# Reviewing a minibinder interface on QueH

A tyrosine, set in a strand near isoleucine, leucine and aspartate side chains, marks this site on the bacterial epoxyqueuosine reductase QueH. All structures and outcomes described here were computed, and experiments might show something different.

Target sequence: MSILLHVCCGPCLVYPGKVLEGEGTDFTCYFFNPNIHPYREFKQRLNSFKELADARNYSYIIDRDYGLKMFLRKVVFNEDQRCKICYQMRLGNTIKLAAEQGYRGFSTTLLYSAHQNHDLIKKQAALASESRSVPFVYHDFRVGWQQGIDESKASNLYRQSYCGCLFSEQERYDNRLKKQLKRKRKSDVQASGAGHDQSK

Starting minibinder, 79 residues: GESIEELVLRFIRENRARLESMPIAQSLRALRRAFRRALRANGTDTPEDRRVFRRIKRRFAQELFEDYRRRRRRRRRRQ

The two are predicted to dock like this:
């Protein structure tokens, strides 16, 4: 029985794909990322994913929806919660497809990222799983973070420099905002003692 | 004799309406079963045969998804 694997990019698939292969898990990759902007970046990540999946002979489905209006309309006036909304959009559409098209379970390469909110991804996936009665297949793919980086570099695979959305692009390159975010994280950690910041 | 590629493509052509009426995961399992039957009929199972099948499977899965997506869009417009 096949699971549906949401794929955020080519480099994000490198390690998780090998883990699932090694387990003998049958999976179909599902590229659906309405958060990736601008359009040239979306095309680069789509092409990088195809390059890897073709080279490894993975089964895949591409949802070519660039998603500009859909993403922006959900995030405007909710920017503090944008990453939660983004996970809900991507995982929600993944489980909808899985439920409607006969997949036994689902997972996501978002679980590979050392920089994403891993606990929030798990929580949103678990809620989606309950809502549609499709099992969430969890792996902590972060254990292979460096291995995935090394292999993607060795393969000359396009490697993204920011999460995908315009807000994350600003956070990556805008030095004034980066300084503000560092001060906010320090303040939140001091106030909470052990702190998590789920609002990104 | 027909090649593995020809046998699998013929299976798709002859069963397209049925395969399109099924959930994608079920259609892909049916395609895998047809591939296994073709391998038995030809008495071969090579890495090249497996690569050809995976290419056919990827293309067919995308076709089934695009049909699903078009039907989903029509439902949204009517609602």
């Amino acid at each position: 029985m096949s699971i549906l694997l949401h794929v955020c990019c080519g480099p994000c698939l490198v390690y998780p794909g090998k883990v699932l292969e090694g387990e003998g898990t049958d999976f179909t990759c599902y590229f659906f990322n309405p958060n990736i902007h601008p359009y040239r970046e979306f095309k680069q990540r789509l092409n990088s994913f195809k390059e890897l999946a073709d080279a490894r002979n993975y089964s895949y489905i591409i949802d070519r929806d660039y998603g500009l209006k859909m993403f922006l309309r959900k995030v405007v006036f909710n920017e503090d919660q944008r990453c939660k909304i983004c996970y809900q959009m991507r995982l929600g559409n993944t489980i909808k497809l899985a439920a409607e098209q006969g997949y036994r379970g689902f997972s996501t390469t978002l679980l590979y990222s050392a920089h994403q909110n891993h606990d929030l991804i798990k929580k949103q996936a678990a809620l989606a799983s309950e809502s549609r009665s499709v099992p969430f297949v969890y792996h902590d793919f972060r254990v292979g973070w460096q291995q995935g980086i090394d292999e993607s570099k060795a393969s000359n695979l396009y490697r993204q420099s920011y999460c995908g959305c315009l807000f994350s692009e600003q956070e990556r390159y805008d030095n004034r905002l980066k300084k503000q975010l560092k001060r906010k994280r320090k303040s939140d950690v001091q106030a909470s003692g052990a702190g998590h910041d789920q609002s990104k | 004799g027909e090649s593995i590629e020809e046998l699998v493509l013929r299976f798709i052509r002859e069963n397209r309406a049925r395969l399109e009426s099924m959930p994608i995961a079920q259609s892909l399992r049916a395609l895998r079963r047809a591939f296994r039957r073709a391998l038995r009929a030809n008495g071969t199972d090579t890495p090249e045969d497996r690569r050809v099948f995976r290419r056919i499977k990827r293309r067919f899965a995308q076709e089934l998804f695009e049909d699903y997506r078009r039907r989903r869009r029509r439902r949204r417009r009517r609602q």

The binder's third helix lay across the target's strands, including Tyr30 and Ser59 to Asp63, and reached the target helix carrying Leu97 to Gln101. At the start of the binder's second helix, Ile24 and Ala25 made backbone hydrogen bonds with the target's Gln101. Each candidate was made from the working design, the best so far, and replaced it only if predicted to bind better.

## The binder's third helix over the strands

Ala61Ser changed a binder residue that only grazed the target's Tyr60 and Ile61. All told, the variant was predicted to bind more strongly, and it became the working design. The serine merely brushed Tyr60, while binder Arg54 gained a hydrogen bond to the target's Asn57. The serine's own contacts did not explain the gain.

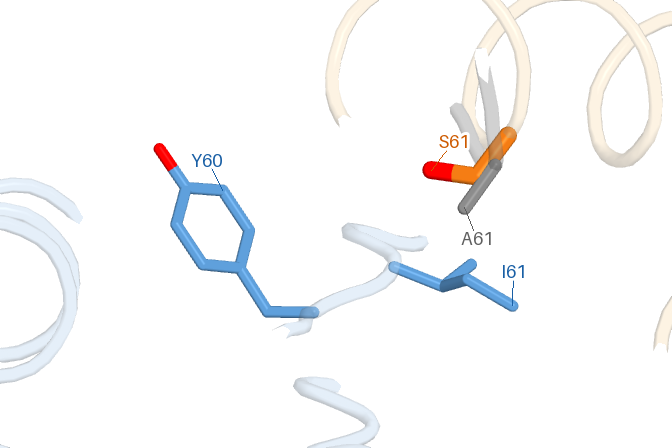
Ala61Ser beside Tyr60 and Ile61, with the old side chain gray, the new one orange and target residues blue. Throughout, dashed lines are the polar contacts of just the one model drawn; a bond that most other predictions lack is treated as absent in the text.

Phe65Tyr added a hydroxyl to a binder ring resting against the target's Tyr30, Ile61, Asp63 and Leu97. In the predictions, this candidate performed better than the working design and was carried forward. The tyrosine kept those contacts and hydrogen-bonded to Tyr30 and Asp63. It probably suited a patch that offers both hydrophobic surface for a ring and polar partners for its tip.

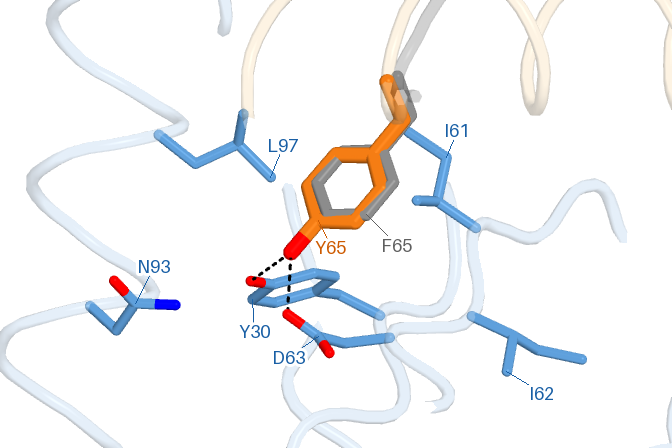
Phe65Tyr among the target's Tyr30, Ile61, Ile62, Asp63, Asn93 and Leu97.

## The flanks of the site

Arg29Ser/Lys57Arg paired a change in the binder's second helix, where Arg29 skimmed the target's Gly102, with one in the third, where Lys57 hydrogen-bonded to the target's Ser59. Predicted affinity matched that of the working design, which stayed in place. Ser29 had no lasting partner, while Arg57 lay against Ser59 and bonded to the target's Asn57 and Tyr58 backbone. Binder Arg32 also gained a salt bridge to the target's Asp26, but the added contacts brought no net benefit.

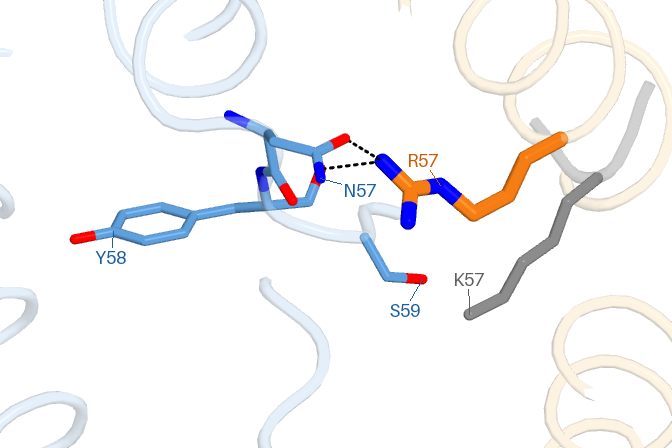
Lys57Arg with the target's Asn57, Tyr58 and Ser59.

Arg72Gln shortened a binder side chain that hydrogen-bonded to the target's Asn93 and leaned on Lys96. Modeling suggested that the binder retained its affinity. The glutamine only brushed the target's Lys96 and Glu100, and binder Arg69 lost its salt bridge to the target's Asp65. These polar contacts apparently contributed little, perhaps because water could replace them.

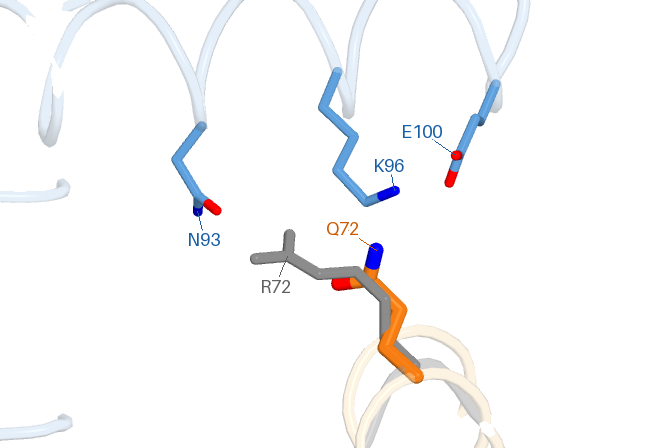
Arg72Gln near the target's Asn93, Lys96 and Glu100.

Arg29Gln removed the charge from the binder residue skimming the target's Gly102. Overall, the variant was expected to bind no differently. The glutamine settled against the target's Met1, a peripheral contact that seemed to matter little.

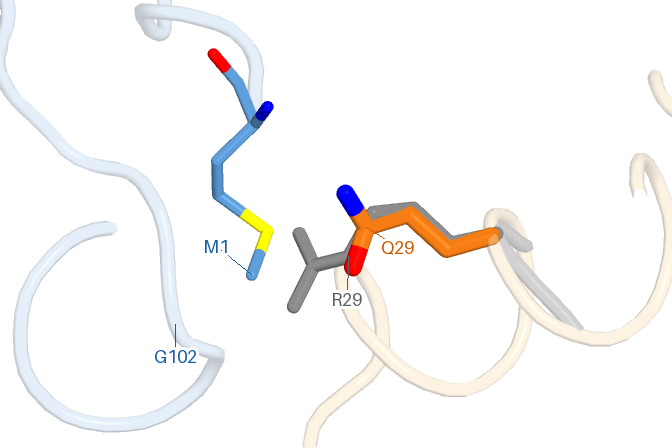
Arg29Gln with the target's Met1 and Gly102.

## Along the length of the third helix

Arg54Thr/Arg69Lys replaced binder arginines that hydrogen-bonded to the target's Asn57 and formed salt bridges with its Asp63 and Asp65, respectively. This candidate was computed to outperform the working design and took its place. Thr54 and Lys69 kept the same partners, and binder Arg58 gained a hydrogen bond to the backbone of the target's Ala53. Shorter side chains may have made these contacts with less loss of freedom, but neither change was tested alone.

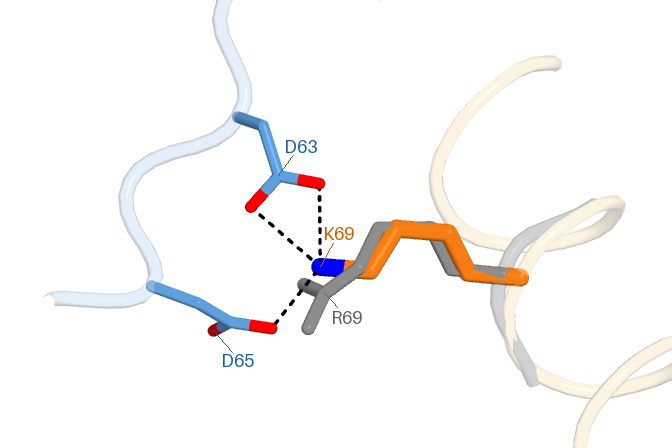
Arg69Lys beside the target's Asp63 and Asp65.

Ser61Tyr/Tyr68Phe enlarged the binder serine grazing the target's Tyr60 and Ile61, and took the hydroxyl from a binder tyrosine that hydrogen-bonded to Glu100 and lay against Leu97 and Gln101. Predicted affinity fell sharply. Phe68 kept the packing but lost the bond, while Tyr61 pressed against the target's Thr28, Ser59 and Ile61, bonding to Thr28. Binder Gln62 and Lys69 no longer nestled against the target's Ile62 and Asp63. Either the added bulk or the missing hydroxyl could have been responsible.

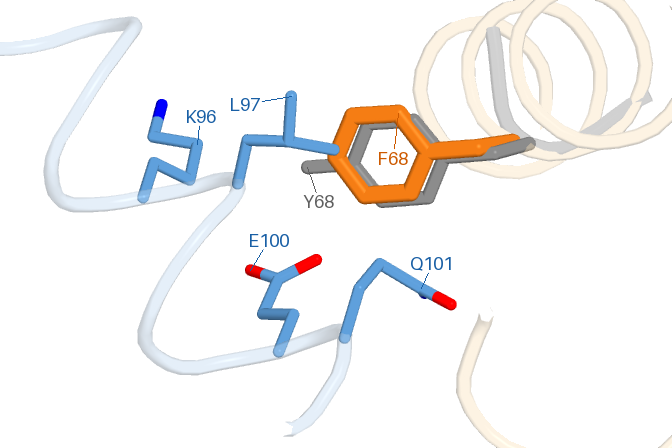
Tyr68Phe against the target's Lys96, Leu97, Glu100 and Gln101.

Lys57Arg, now alone, altered the binder lysine bonded to the target's Ser59. The models suggested that the binder lost affinity. The arginine still bonded to Ser59, but binder Thr54 lost its hydrogen bond to the target's Asn57, and binder Lys69 its packing against Asp63. The larger group may have nudged the helix. Since the same change was neutral alongside Arg29Ser in an earlier design, its cost probably depended on context.

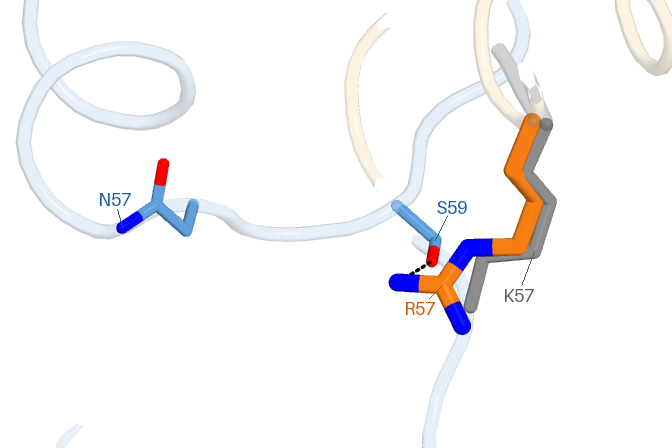
Lys57Arg near the target's Asn57 and Ser59.

Pro23Asn/Ser61Tyr changed a binder loop proline resting on the target's Gln101, along with the serine near its Tyr60 and Ile61. Taken together, the changes were predicted to weaken binding greatly. Asn23 still met Gln101, and Tyr61 hydrogen-bonded to the target's Thr28 and Tyr103. However, binder Ile24 lost its backbone-to-backbone bond with Gln101, and binder Gln62 again lost its packing against Ile62. Tyr61 was common to both large losses, suggesting that bulk there disturbed the fit, although it was never isolated.

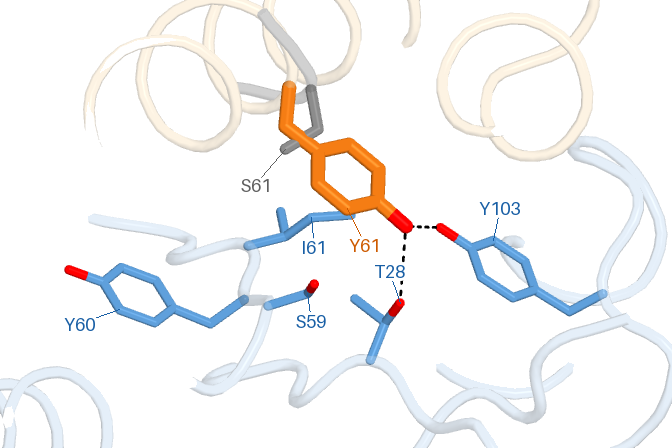
Ser61Tyr among the target's Thr28, Ser59, Tyr60, Ile61 and Tyr103.

Gln62Tyr replaced a binder glutamine that lay against the target's Ile62 and hydrogen-bonded to its backbone. The candidate performed far worse than the working design in the predictions. The tyrosine lay against the target's Arg64 instead, and the bond was gone. So were the hydrogen bond from binder Lys57 to Ser59 and the backbone pairing of binder Ile24 with Gln101. An amide is well suited to a strand's exposed backbone, and this one probably helped position the whole binder.

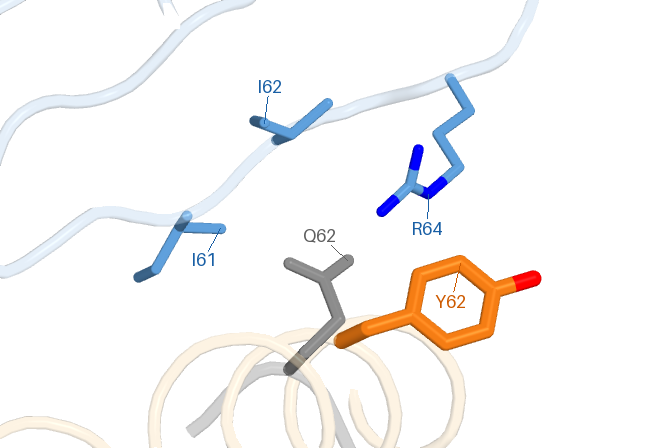
Gln62Tyr with the target's Ile61, Ile62 and Arg64.

Ser61Ala restored the binder's original residue where serine grazed the target's Tyr60 and Ile61. Computed affinity was about level with the working design, so serine stayed. Alanine just reached Ile61. The earlier advantage of serine did not show in this background, suggesting that small size mattered more than the hydroxyl.

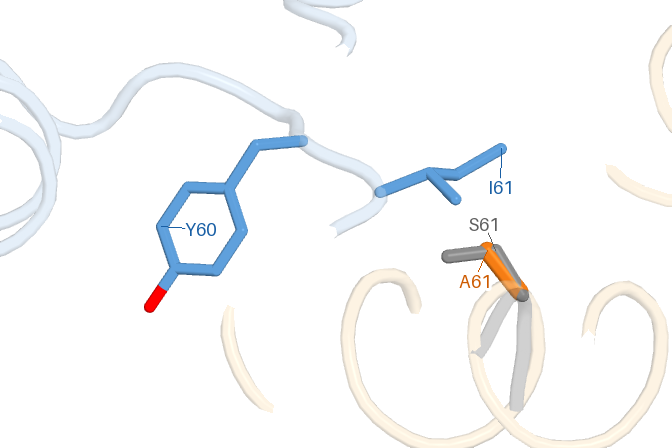
Ser61Ala beside the target's Tyr60 and Ile61.

## The second helix and the central patch

Arg29Asp reversed the charge of the binder residue near the target's Gly102. Modeling indicated that affinity was preserved. The aspartate rested against the target's Met1, as glutamine had. With serine also tolerated, this position appeared indifferent to charge.

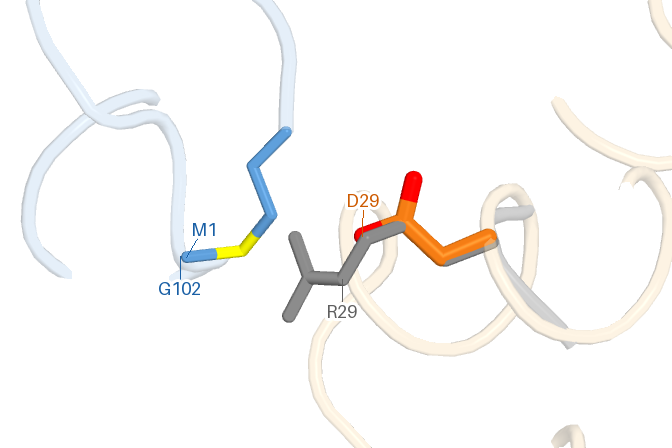
Arg29Asp with the target's Met1 and Gly102.

Tyr65Arg replaced the binder ring that covered the target's Ile61 and Leu97 and hydrogen-bonded to Tyr30 and Asp63. The variant was predicted to bind far more weakly. It could not be placed reliably on the target, so no new contacts could be assigned. A flexible, charged side chain was probably a poor substitute for a ring on this largely hydrophobic patch, even with Asp63 nearby.

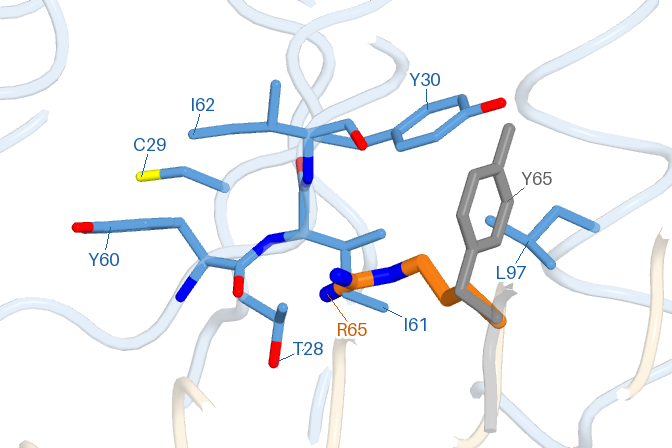
Tyr65Arg, laid onto the earlier design's pose, with the target's Thr28, Cys29, Tyr30, Tyr60, Ile61, Ile62 and Leu97.

Ala25Lys/Leu28Phe enlarged neighboring residues of the binder's second helix. Ala25 had made a backbone bond with the target's Gln101 and sat against Gly102 and Tyr103, which Leu28 grazed. The candidate's computed binding fell far short of the working design's. Lys25 found no steady partner and Phe28 only skimmed the target's Thr28, while binder Gln62 and Lys69 also lost packing. The close backbone approach may have left no room for larger residues, though the changes were not separated.

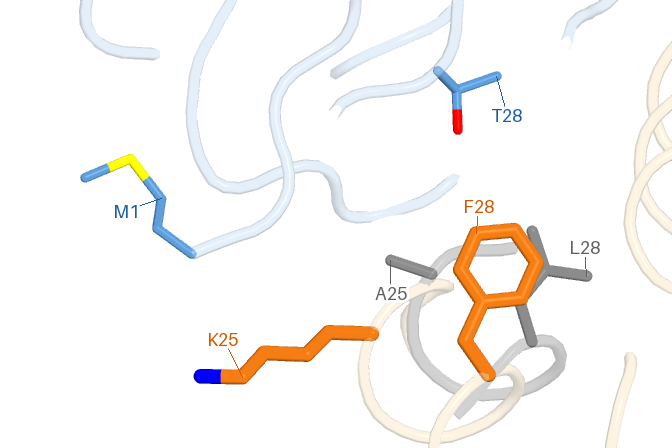
Ala25Lys/Leu28Phe, with the old binder laid onto the new pose, near the target's Met1 and Thr28.

## Around the target's Ser59 to Asp65

Gln62Arg/Tyr65Leu changed both the binder glutamine bonded to the target's Ile62 backbone and the tyrosine bonded to its Tyr30 and Asp63. Modeled affinity dropped steeply. Leu65 still touched Ile61, Asp63 and Leu97, but lost Tyr30 and the hydrogen bonds. Arg62 gave up the backbone bond and sat near the target's Arg64, where like charges would repel. Both changes plausibly contributed.

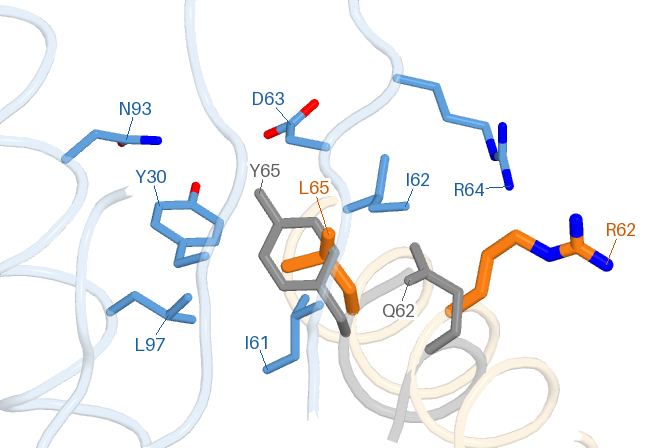
Gln62Arg/Tyr65Leu among the target's Tyr30, Ile61, Ile62, Asp63, Arg64, Asn93 and Leu97.

Glu66Gln neutralized a binder residue in faint contact with the target's Ile62. The models suggested that the binder kept its affinity. The glutamine made the same glancing contact, so the charge probably had little role.

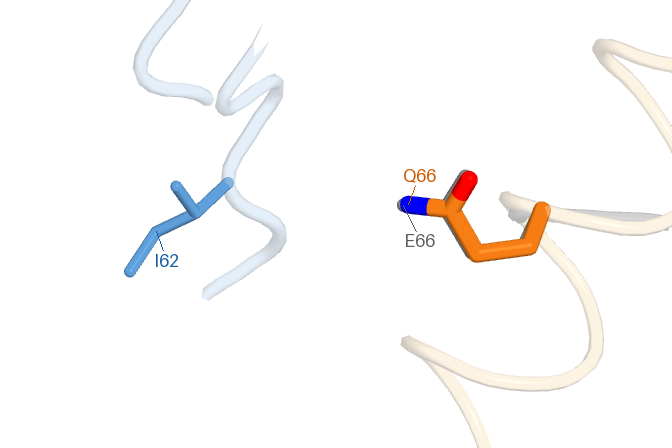
Glu66Gln beside the target's Ile62.

Lys57Val put a short hydrophobic residue in place of the binder lysine bonded to the target's Ser59. All told, no difference in binding was predicted. Valine hardly reached Ser59, implying that the hydrogen bond was dispensable.

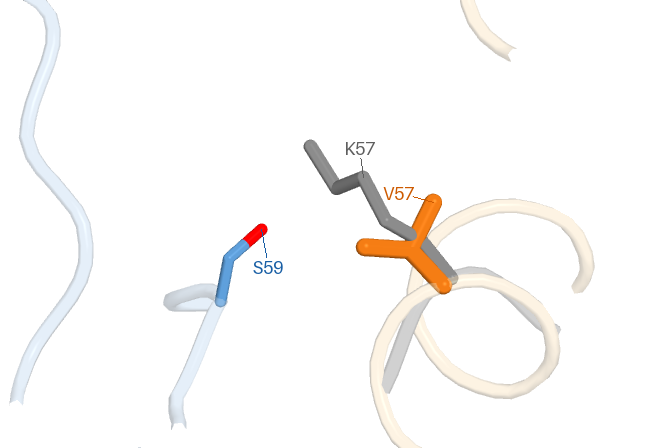
Lys57Val beside the target's Ser59.

Ser61Ala/Lys69Leu changed the binder serine near the target's Tyr60 and Ile61, and the lysine that formed salt bridges with its Asp63 and Asp65. Predicted binding was on par with the working design. Ala61 brushed Ile61 and Leu69 brushed Asp63. Because Ser61Ala alone had been neutral, the lost salt bridges probably added little.

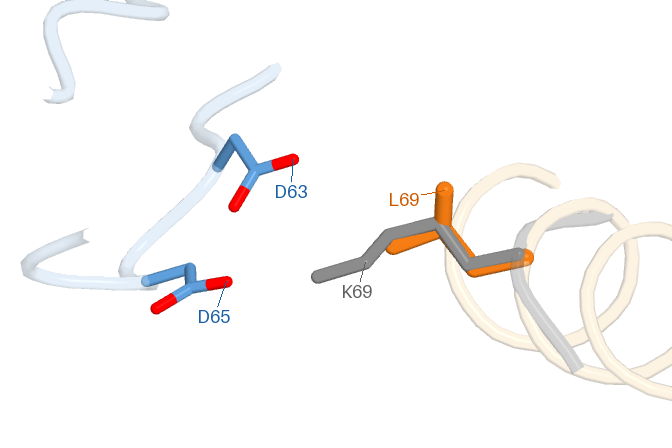
Lys69Leu with the target's Asp63 and Asp65.

## What the site favors

The best design carried Arg54Thr/Ala61Ser/Phe65Tyr/Arg69Lys. It was predicted to bind far better than the starting design, with a confidently modeled interface.

Final sequence: GESIEELVLRFIRENRARLESMPIAQSLRALRRAFRRALRANGTDTPEDRRVFTRIKRRFSQELYEDYKRRRRRRRRRQ

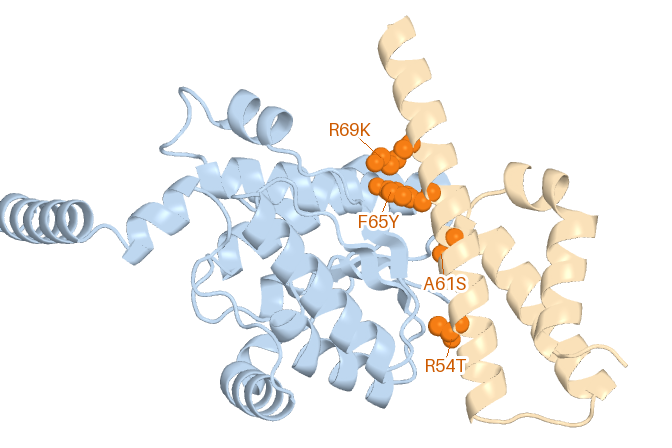
The final complex, with the target pale blue, the binder pale orange and side chains that differ from the start as orange spheres.

The predictions favor tyrosine at binder position 65, covering the target's Ile61 and Leu97 while bonding to Tyr30 and Asp63, and glutamine at 62, bonding to the Ile62 backbone. Evidence from paired changes also favors a small residue at 61, Thr54 together with Lys69, and keeping Tyr68 beside the target's Glu100. It likewise supports leaving binder Pro23 to Leu28 intact to preserve the backbone bonds with Gln101. Binder positions 29, 66 and 72 tolerated the changes tried, as did 69 with leucine and 57 with valine, though arginine at 57 could carry a cost.

The models argue against arginine at 65, tyrosine at 62 and, less directly, positive charge near the target's Arg64 or bulk at binder positions 25, 28 and 61. New peripheral contacts did not make up for disturbing the central ring or the bonds to the target's backbone.